# Side-chain replacements in a nanobody directed at ParE

The target is plasmid stabilization system protein ParE, which belongs to a family of toxins from bacterial toxin–antitoxin systems. The binder is a 118-residue nanobody (VHH).

Target sequence: MNYRIELAATAKADIRETTRWLRDEASQAVADRWLAGLDKAMATLASCPLLCPVAAENDKFDVEIRELLHGRKKNKYRIIFTIRDDQVFILYVRHVVRDEIEPETAP

Starting nanobody: EVQLQASGGGLVQPGGSLRLSCAASGIISSILDTSWYRQAPGKQREVVATITSGGRTNYQDSVEGRFTISRDMAKNTVYLQMNSLKPEDTAVYFCNALVLGAGVGEYWGQGTQVTVSS

Co-folded model of the target and the binder:
Amino acid sequence: MNYRIELAATAKADIRETTRWLRDEASQAVADRWLAGLDKAMATLASCPLLCPVAAENDKFDVEIRELLHGRKKNKYRIIFTIRDDQVFILYVRHVVRDEIEPETAP
Amino acid sequence: EVQLQASGGGLVQPGGSLRLSCAASGIISSILDTSWYRQAPGKQREVVATITSGGRTNYQDSVEGRFTISRDMAKNTVYLQMNSLKPEDTAVYFCNALVLGAGVGEYWGQGTQVTVSS
């Protein structure tokens, strides 16, 4: 029961934005560690993605969305994803204090 | 791991054009995006344009409409076509790749000088 992990364009943009912010506001080393940790966290979704709870914003989406929390204390991020057949599709990577997510209408 | 080789800089007159190239090698299948940055003397390095692996592009306001970022997947090369160049575009240009998965990290190419002067 292994799922393929795919990233939506929105998730790729989120990861780039956070990486740039961490590099500029802290350091390249901090950004690199965050990237490595994120990669490992996303990889855990290949086996048991249904154990993750449904996201609070689920009623705004046409599909069921779930979240995986990654990090600790003030550096927590929500990995927002949906499950489609044998695929986990990562939609967003957002800091926990950021505004509520909204569905994207562009491709 | 990813290696980036930037090239194509030079001296041009205002209104001229240049095309920068960023050739990628190594584990390139995991690249999420490639960006061009520039750094003018005495200024902080700033992002100019980004292209994602899916082809979505973003531009700094000051270059939108004049610069075009594109990718040749067969050559594993990202281009920055720079038209209507202004003296303000004078800088060292760097390419950058963001990688997730195998070879995770952020990678930088060496700079290539672009000089716009009369």
């Amino acid at each position: 029961m292994n799922y393929r992990i795919e990233l939506a364009a929105t998730a790729k943009a989120d990861i780039r934005e956070t990486t740039r912010w961490l590099r500029d506001e802290a350091s390249q080393a901090v950004a690199d560690r965050w990237l490595a940790g994120l990669d490992k966290a996303m990889a855990t979704l290949a086996s048991c993605p249904l154990l993750c709870p449904v996201a609070a914003e689920n009623d705004k989406f046409d599909v069921e969305i779930r979240e995986l929390l990654h990090g600790r204390k003030k550096n927590k991020y929500r990995i927002i994803f949906t499950i489609r057949d044998d695929q986990v599709f990562i939609l967003y990577v957002r800091h926990v204090v950021r505004d509520e997510i909204e569905p994207e209408t562009a491709p | 791991e990813v290696q980036l080789q930037a090239s194509g800089g030079g001296l041009v007159q205002p209104g001229g054009s240049l095309r920068l190239s960023c050739a990628a090698s190594g584990i390139i299948s995991s690249i999420l995006d490639t960006s061009w940055y520039r750094q003018a003397p005495g200024k902080q390095r700033e992002v100019v344009a980004t292209i994602t692996s899916g082809g979505r592009t973003n531009y700094q306001d000051s270059v939108e409409g004049r610069f075009t970022i594109s990718r040749d997947m067969a050559k594993n090369t990202v281009y920055l076509q720079m038209n209507s160049l202004k003296p303000e575009d004078t800088a060292v240009y760097f390419c950058n790749a963001l990688v997730l998965g195998a070879g995770v990290g952020e990678y930088w190419g060496q700079g290539t000088q672009v000089t716009v002067s009369s």

The site on ParE lies mainly on two helical stretches, Ala9 to Arg23 and Gln28 to Met42, with the strand residue Leu7 at its edge. It mixes basic side chains (Lys12, Arg16, Arg20, Arg23) with hydrophobic ones (Ile15, Leu35, Met42) and acidic ones (Asp32, Asp39).

All structures are computed, and the effect of each sequence change is inferred from the modelled interface rather than measured. Each trial modifies the incumbent, the best design so far, and is compared with it. Replacements are always in the nanobody, whose numbering is sequential and follows no antibody scheme.

## The surface around ParE Arg16

Trial 1 introduces Ser35Glu/Leu98Ile, and the predicted effect is positive. In CDR1, Ser35 only grazes ParE Arg16 and Arg20, whereas the longer, acidic glutamate lies against Arg16 and forms salt bridges with both. In CDR3, Ile98 keeps the leucine's contacts with target Arg16, Thr19 and Leu35 but not Ile15. Nanobody Tyr37 loses a hydrogen bond to Arg20, and Leu100 its contact with Met42. Charge pairing is the likeliest source of the gain, although neither replacement is isolated. This variant becomes the incumbent.

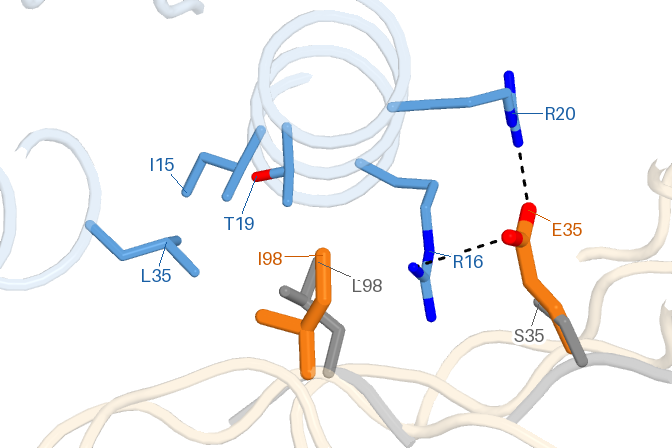
Ser35Glu/Leu98Ile near ParE Ile15, Arg16, Thr19, Arg20 and Leu35, with old side chains in gray, new ones in orange and target residues in blue. Throughout, dashed lines are the polar contacts of just the one model drawn; a bond that most other predictions lack is treated as absent in the text.

In trial 2, Glu35Gln/Ile98Tyr/Leu100Arg is predicted to be strongly deleterious, and no reliable complex is obtained. Glutamine removes the charge that pairs with target Arg16 and Arg20. In CDR3, tyrosine brings a large ring to the space beside ParE Thr19 and Leu35, and arginine puts a charge where Leu100 touches the hydrophobic Leu7. Any of these could be responsible.

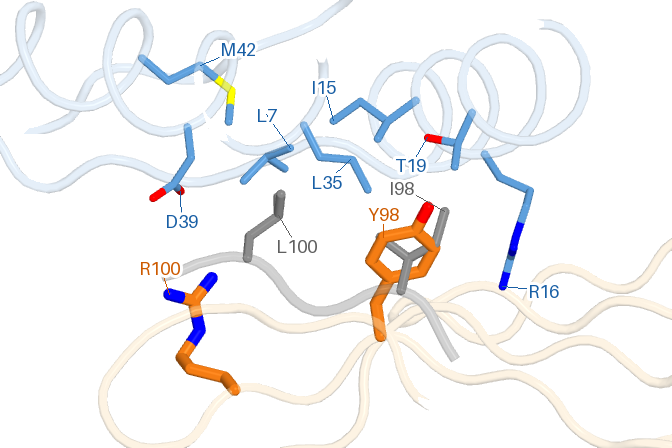
Ile98Tyr/Leu100Arg, superposed on the earlier pose, near ParE Leu7, Ile15, Arg16, Thr19, Leu35, Asp39 and Met42.

Trial 3 tests Asp33Lys, which is expected to reduce affinity sharply. The incumbent's Asp33, in CDR1, rests against ParE Arg16 and forms a salt bridge with it, while the variant has no dependable pose. A long, positively charged side chain probably cannot sit so close to this arginine.

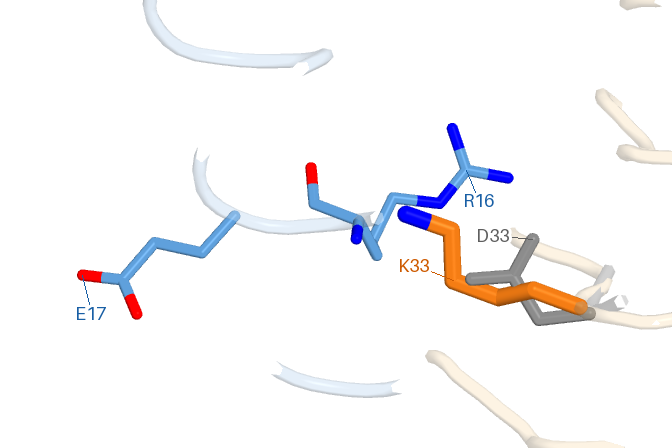
Asp33Lys, overlaid on the earlier pose, beside ParE Arg16 and Glu17.

Ser53Arg/Ile98Leu/Glu106Asp, in trial 4, underperforms by a wide margin in silico. Ser53 in CDR2 hydrogen bonds to ParE Lys12, but the like-charged arginine finds no stable partner. Leu98 touches target Arg16 and Leu35 and misses Thr19. In CDR3, the shorter Asp106 keeps the salt bridges to Arg16 and Arg23, but exchanges a hydrogen bond to Gln28 for one to Thr19 and no longer packs against Arg23. Nanobody Leu32 and Tyr37 also lose packing with Ile15 and Arg23, respectively. Several small losses may add up here.

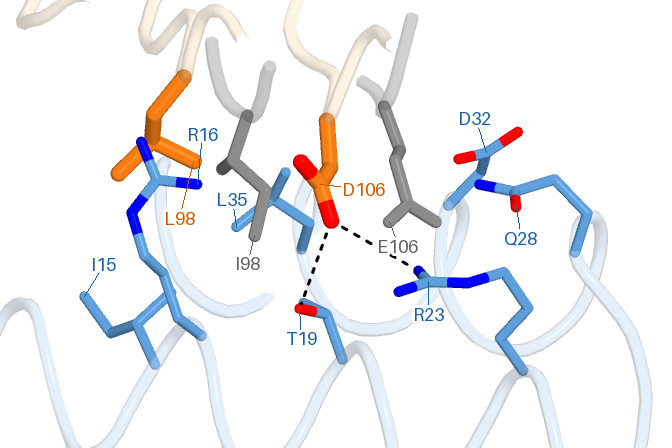
Ile98Leu/Glu106Asp with ParE Ile15, Arg16, Thr19, Arg23, Gln28 and Leu35.

Trial 5 combines Asp33Ser/Glu35Ser/Glu106Asp, with a strongly negative predicted effect. The model cannot place this variant with confidence. All three original residues form salt bridges with ParE Arg16, and the variant removes two of the charges while shortening the side chain that carries the third. The arginine cluster may be left with too few partners, but the individual contributions are unresolved.

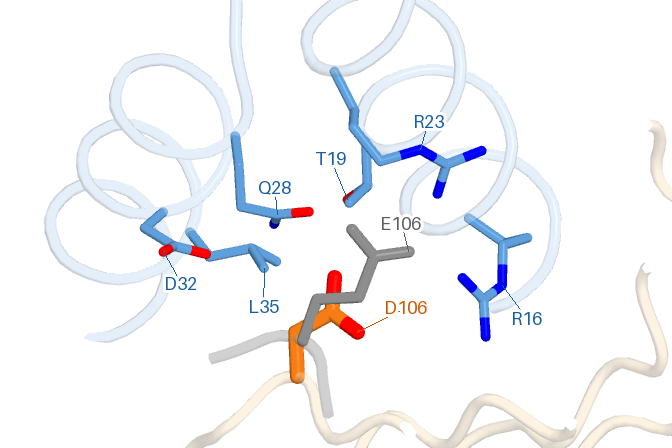
Glu106Asp, mapped onto the earlier pose, near ParE Arg16, Thr19, Arg23 and Gln28.

## CDR1 beside ParE Lys12 and Ile15

In trial 6, Leu32Tyr/Asp33Asn is expected to reduce affinity greatly. Leu32 lies against ParE Lys12 and Ile15, and the bulkier tyrosine retains only Lys12. Asn33 still touches Arg16, with a backbone hydrogen bond in place of the salt bridge. Further away, nanobody Tyr37 and Glu106 stop packing against target Arg23, and framework Arg45 approaches that like-charged residue. These distant changes suggest a less favorable seating of the whole nanobody.

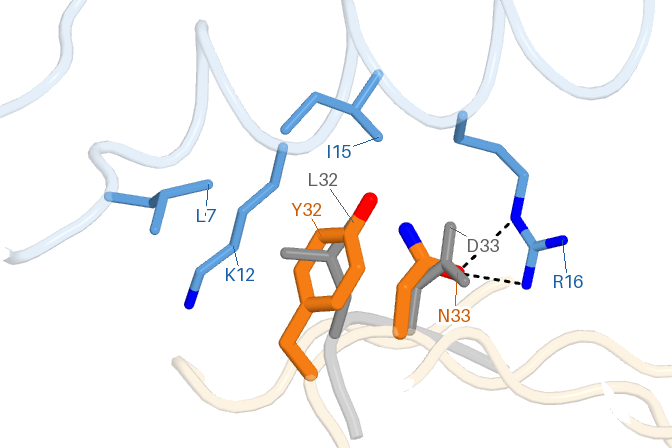
Leu32Tyr/Asp33Asn near ParE Leu7, Lys12, Ile15 and Arg16.

Trial 7, Leu32Gly/Thr34Ser, is predicted to be highly deleterious and yields no trustworthy binding mode. Glycine removes the side chain that meets ParE Lys12 and Ile15 and makes the backbone more flexible. Thr34 has no consistent target contact, so any effect of serine would presumably act through the shape of CDR1.

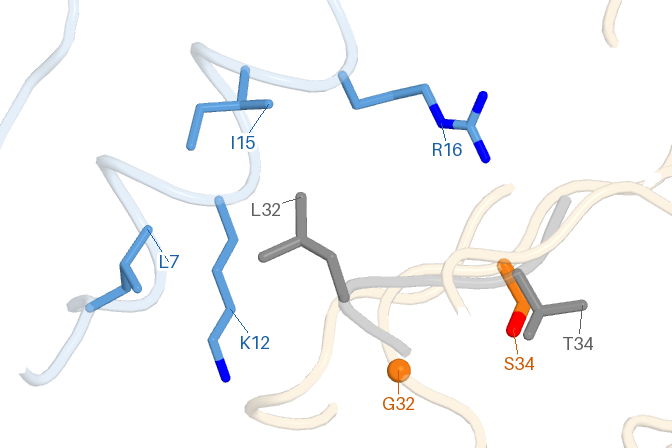
Leu32Gly/Thr34Ser, superposed on the earlier pose, near ParE Leu7, Lys12, Ile15 and Arg16.

## CDR3 against the ParE helices

For Ala97Pro, in trial 8, the predicted effect is strongly negative. Ala97 only brushes ParE Arg16, so its contacts do not explain why the complex becomes uncertain. Proline restricts the backbone and lacks an amide hydrogen. It may therefore distort the base of CDR3, between Asn96, which hydrogen bonds to Arg16, and Ile98.

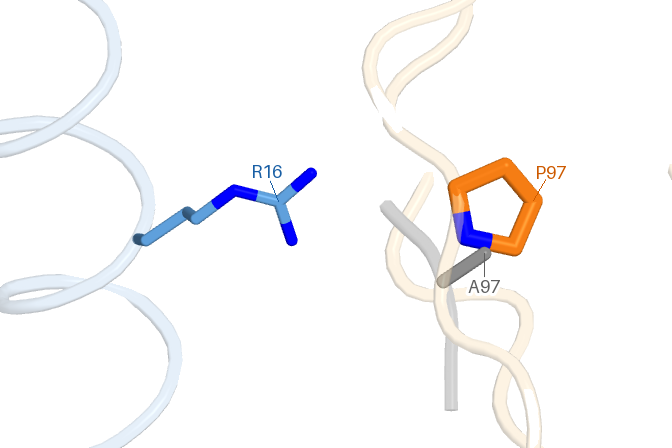
Ala97Pro beside ParE Arg16.

Trial 9 makes the replacement Gly101Ala, which underperforms severely in silico. Gly101 forms a backbone hydrogen bond with ParE Asp39, and the alanine variant has no reliable pose. Alanine has the same backbone groups available for that bond, so the contacts leave the size of this loss unexplained.

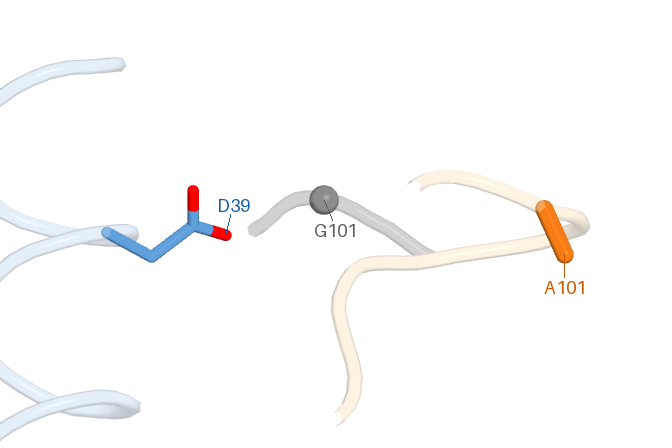
Gly101Ala, overlaid on the earlier pose, beside ParE Asp39.

In trial 10, Gly105Tyr/Glu106Asp is expected to reduce affinity substantially, and the nanobody's placement is uncertain. Gly105 makes only glancing contact with ParE Asp32 and Leu35, where an aromatic ring might crowd the helix. Aspartate also shortens the reach toward target Arg23 and Gln28. Every variant containing Asp106 has fared poorly, but each carries other replacements.

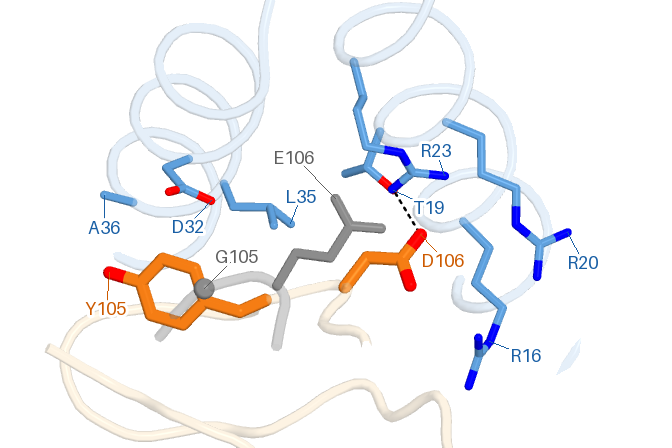
Gly105Tyr/Glu106Asp near ParE Arg16, Arg23, Asp32, Leu35 and Ala36.

Gly101Arg/Glu106Leu, in trial 11, is predicted to be neutral. Arg101 preserves the backbone hydrogen bond to ParE Asp39 and adds a hydrogen bond to the backbone of Ile5. Leu106 gives up the salt bridges to Arg16 and Arg23 but packs against Thr19, Arg23 and Gln28, with backbone hydrogen bonds to Gln28 and Asp32. Nanobody Leu100 leaves target Leu7, and Arg45 nears the like-charged Arg23. Gains and losses appear to cancel, so in this combination neither Gly101 nor an acid at 106 is indispensable. The incumbent is retained.

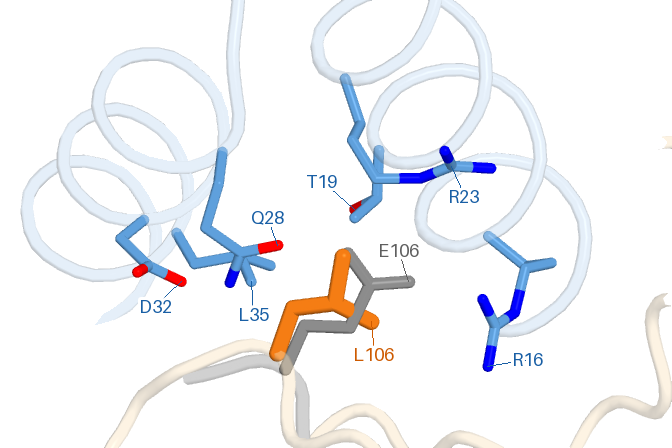
Glu106Leu among ParE Arg16, Thr19, Arg23, Gln28, Asp32 and Leu35.

Trial 12 tests Glu35Asp/Ile98Trp/Glu106Tyr, and the predicted effect is very negative, with no credible complex. Asp35 keeps its charge but has less reach toward ParE Arg16 and Arg20. Two large aromatic groups also enter the area around target Thr19 and Arg23. Crowding is plausible, as with Tyr98 in trial 2, but the three effects cannot be separated.

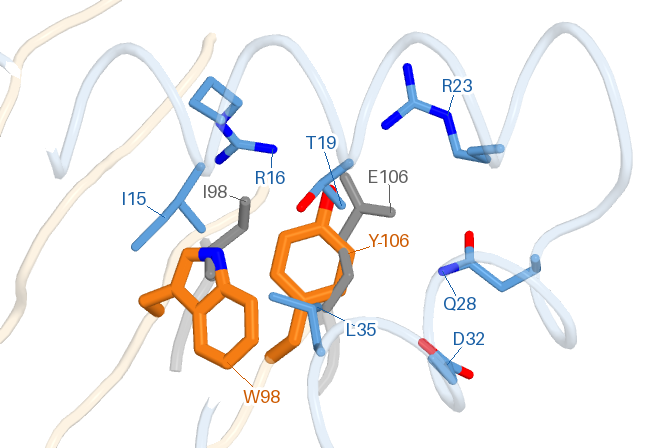
Ile98Trp/Glu106Tyr, mapped onto the earlier pose, near ParE Ile15, Arg16, Thr19, Arg23, Gln28 and Leu35.

## CDR2 and CDR1 around ParE Ala9 and Lys12

In trial 13, Thr52Ile is expected to enhance affinity. Thr52 in CDR2 scarcely reaches ParE Lys12, whereas isoleucine packs against both Ala9 and Lys12. It keeps threonine's branched shape but is larger and nonpolar, which probably suits the alanine methyl group and the aliphatic part of the lysine. The gain belongs to this single replacement, which joins the incumbent.

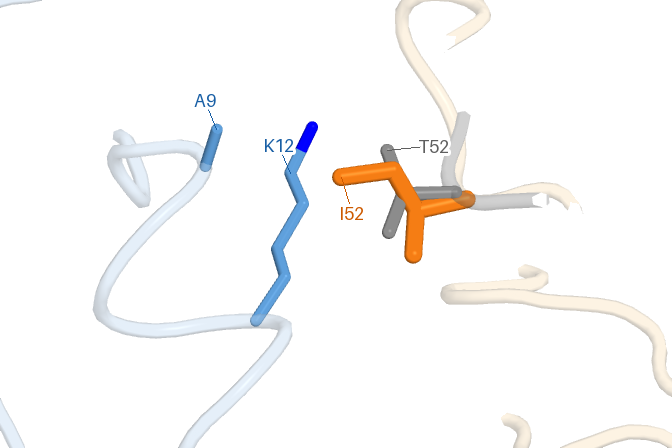
Thr52Ile beside ParE Ala9 and Lys12.

Trial 14, Leu32Thr, has no appreciable predicted effect. The smaller threonine keeps contact with ParE Lys12 and loses Ile15, while nanobody Ile52 gains a contact with target Ala13. The Ile15 contact from position 32 thus seems dispensable here, perhaps because CDR2 compensates. Leu32 stays in the incumbent.

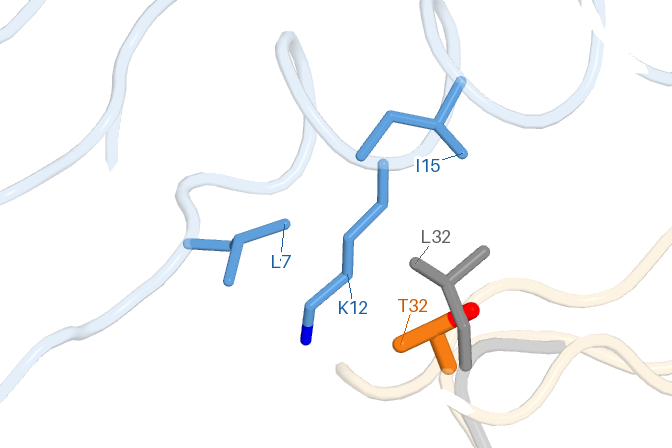
Leu32Thr near ParE Leu7, Lys12 and Ile15.

Leu32Ile/Ser53Asp/Gly54Glu, in trial 15, outperforms the incumbent in silico. Like leucine, Ile32 packs against ParE Lys12 and Ile15. Asp53 loses the serine's hydrogen bonds to Lys12 and only grazes Ala9, and Glu54 makes no lasting contact where glycine brushed Lys12. Elsewhere, nanobody Ile52 gains contact with target Ala13, Arg56 with Ala9 and Ile98 with Ile15, while Glu106 loses a hydrogen bond to Gln28. The benefit may reflect closer seating, or added negative charge near a basic surface, and cannot be assigned to one replacement. All three are carried forward.

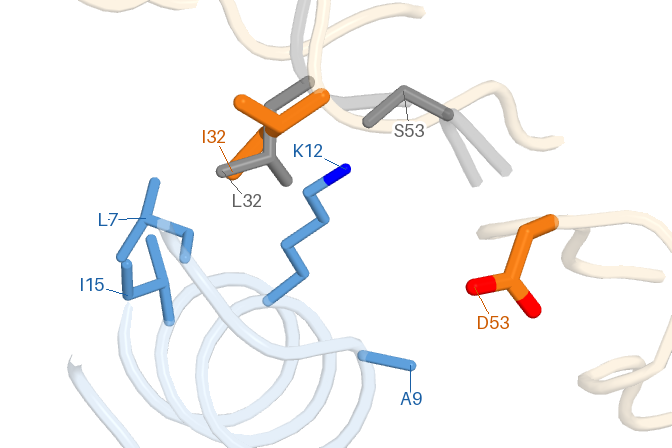
Leu32Ile/Ser53Asp near ParE Leu7, Ala9, Lys12 and Ile15.

## Contacts at ParE Asp39 and Arg16

Trial 16 introduces Leu100Ile, which is predicted to be markedly deleterious. In the incumbent, this CDR3 leucine touches only ParE Asp39, while isoleucine also reaches Leu7, Leu35 and Met42. However, nanobody Glu35 loses its packing and salt bridge with target Arg16 and lies against Arg20, with which Asp33 now also pairs. Ile52 shifts from Ala9 to Arg16. The extra local packing appears to come at the cost of displacing the nanobody across the central arginines.

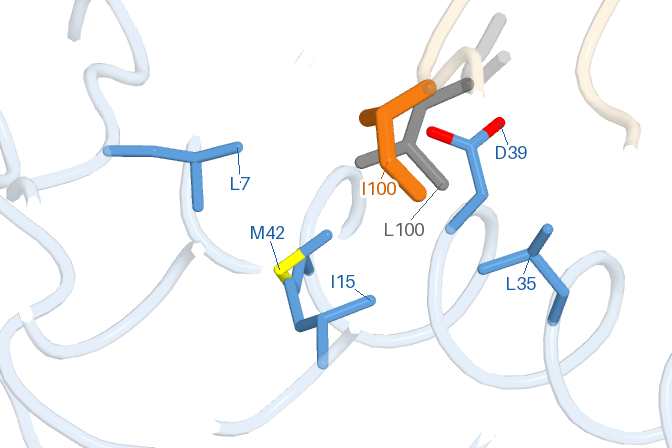
Leu100Ile among ParE Leu7, Ile15, Leu35, Asp39 and Met42.

In trial 17, Asp33Ser leaves predicted affinity essentially unchanged. Serine cannot form the salt bridge to ParE Arg16, but it stays against that residue and hydrogen bonds to it through both side chain and backbone. Nanobody Ile98 loses contact with target Ile15. A small polar residue seems sufficient while Glu35 and Glu106 remain, which suggests that lysine in trial 3 does more harm than removing a salt bridge. Asp33 is kept.

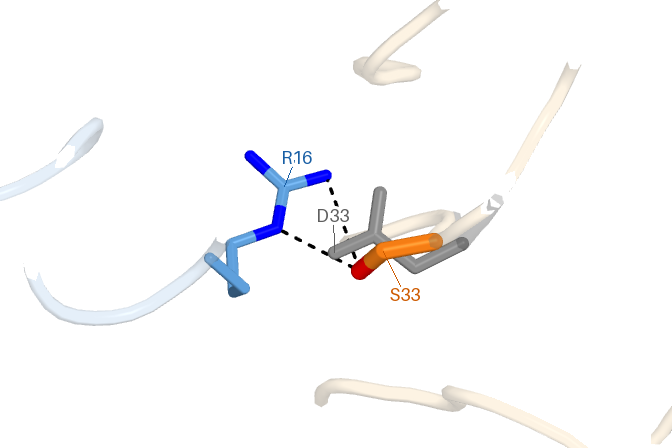
Asp33Ser beside ParE Arg16.

Trial 18 restores two starting residues through Ile32Leu/Glu35Ser and is expected to reduce affinity considerably. Leu32 meets the same ParE residues as isoleucine, Lys12 and Ile15. Ser35 offers only a hydrogen bond to Arg16 in place of packing and salt bridges to Arg16 and Arg20, and nanobody Ile98 loses target Ile15. Removal of Glu35 is the likelier cause, consistent with trial 1, although it is not tested alone.

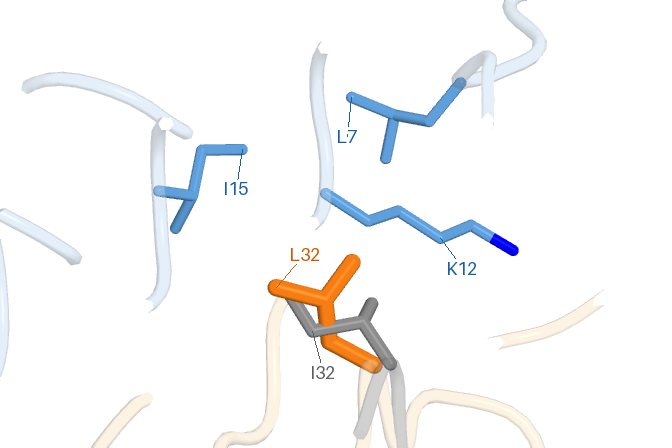
Ile32Leu near ParE Leu7, Lys12 and Ile15.

## The interface as a whole

The best design is the trial 15 variant, which carries Leu32Ile/Ser35Glu/Thr52Ile/Ser53Asp/Gly54Glu/Leu98Ile. It far outperforms the starting nanobody in silico, and its interface is predicted with confidence.

Final nanobody: EVQLQASGGGLVQPGGSLRLSCAASGIISSIIDTEWYRQAPGKQREVVATIIDEGRTNYQDSVEGRFTISRDMAKNTVYLQMNSLKPEDTAVYFCNAIVLGAGVGEYWGQGTQVTVSS

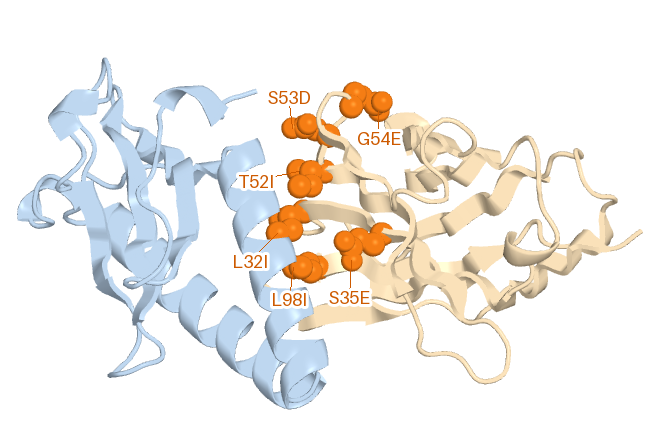
The final complex, with ParE in pale blue, the nanobody in pale orange and side chains that differ from the start as orange spheres.

The predictions favor an acidic, polar surface facing ParE Arg16, Arg20 and Arg23. Nanobody Glu35 bridges the first two, and every variant that replaces it fares much worse, though always alongside other changes. Position 33 accepts aspartate or serine. Glu106 pairs with Arg16 and Arg23, and leucine is tolerated there together with Arg101. Asn96 and the framework residues Tyr37, Val47 and Trp108 also meet these arginines, but are not varied.

Around this center, the predictions favor medium-sized aliphatic side chains: Ile52 against ParE Ala9, Lys12 and Ala13, Ile32 (or leucine or threonine) near Lys12, and Ile98 against Ile15, Arg16, Thr19 and Leu35. Nanobody Val104 covers target Leu35 and Ala36, while Leu100 and the Gly101 backbone meet Asp39.

The clearest replacements to avoid are Asp33Lys, Ala97Pro, Leu100Ile and Gly101Ala, each predicted to be strongly deleterious alone. Aromatic residues at 32, 98, 105 and 106, Gly32, Arg53 and Asp106 are also suspect, but only on the evidence of combinations. Added packing appears to help only when it preserves the pairing with ParE's central arginines.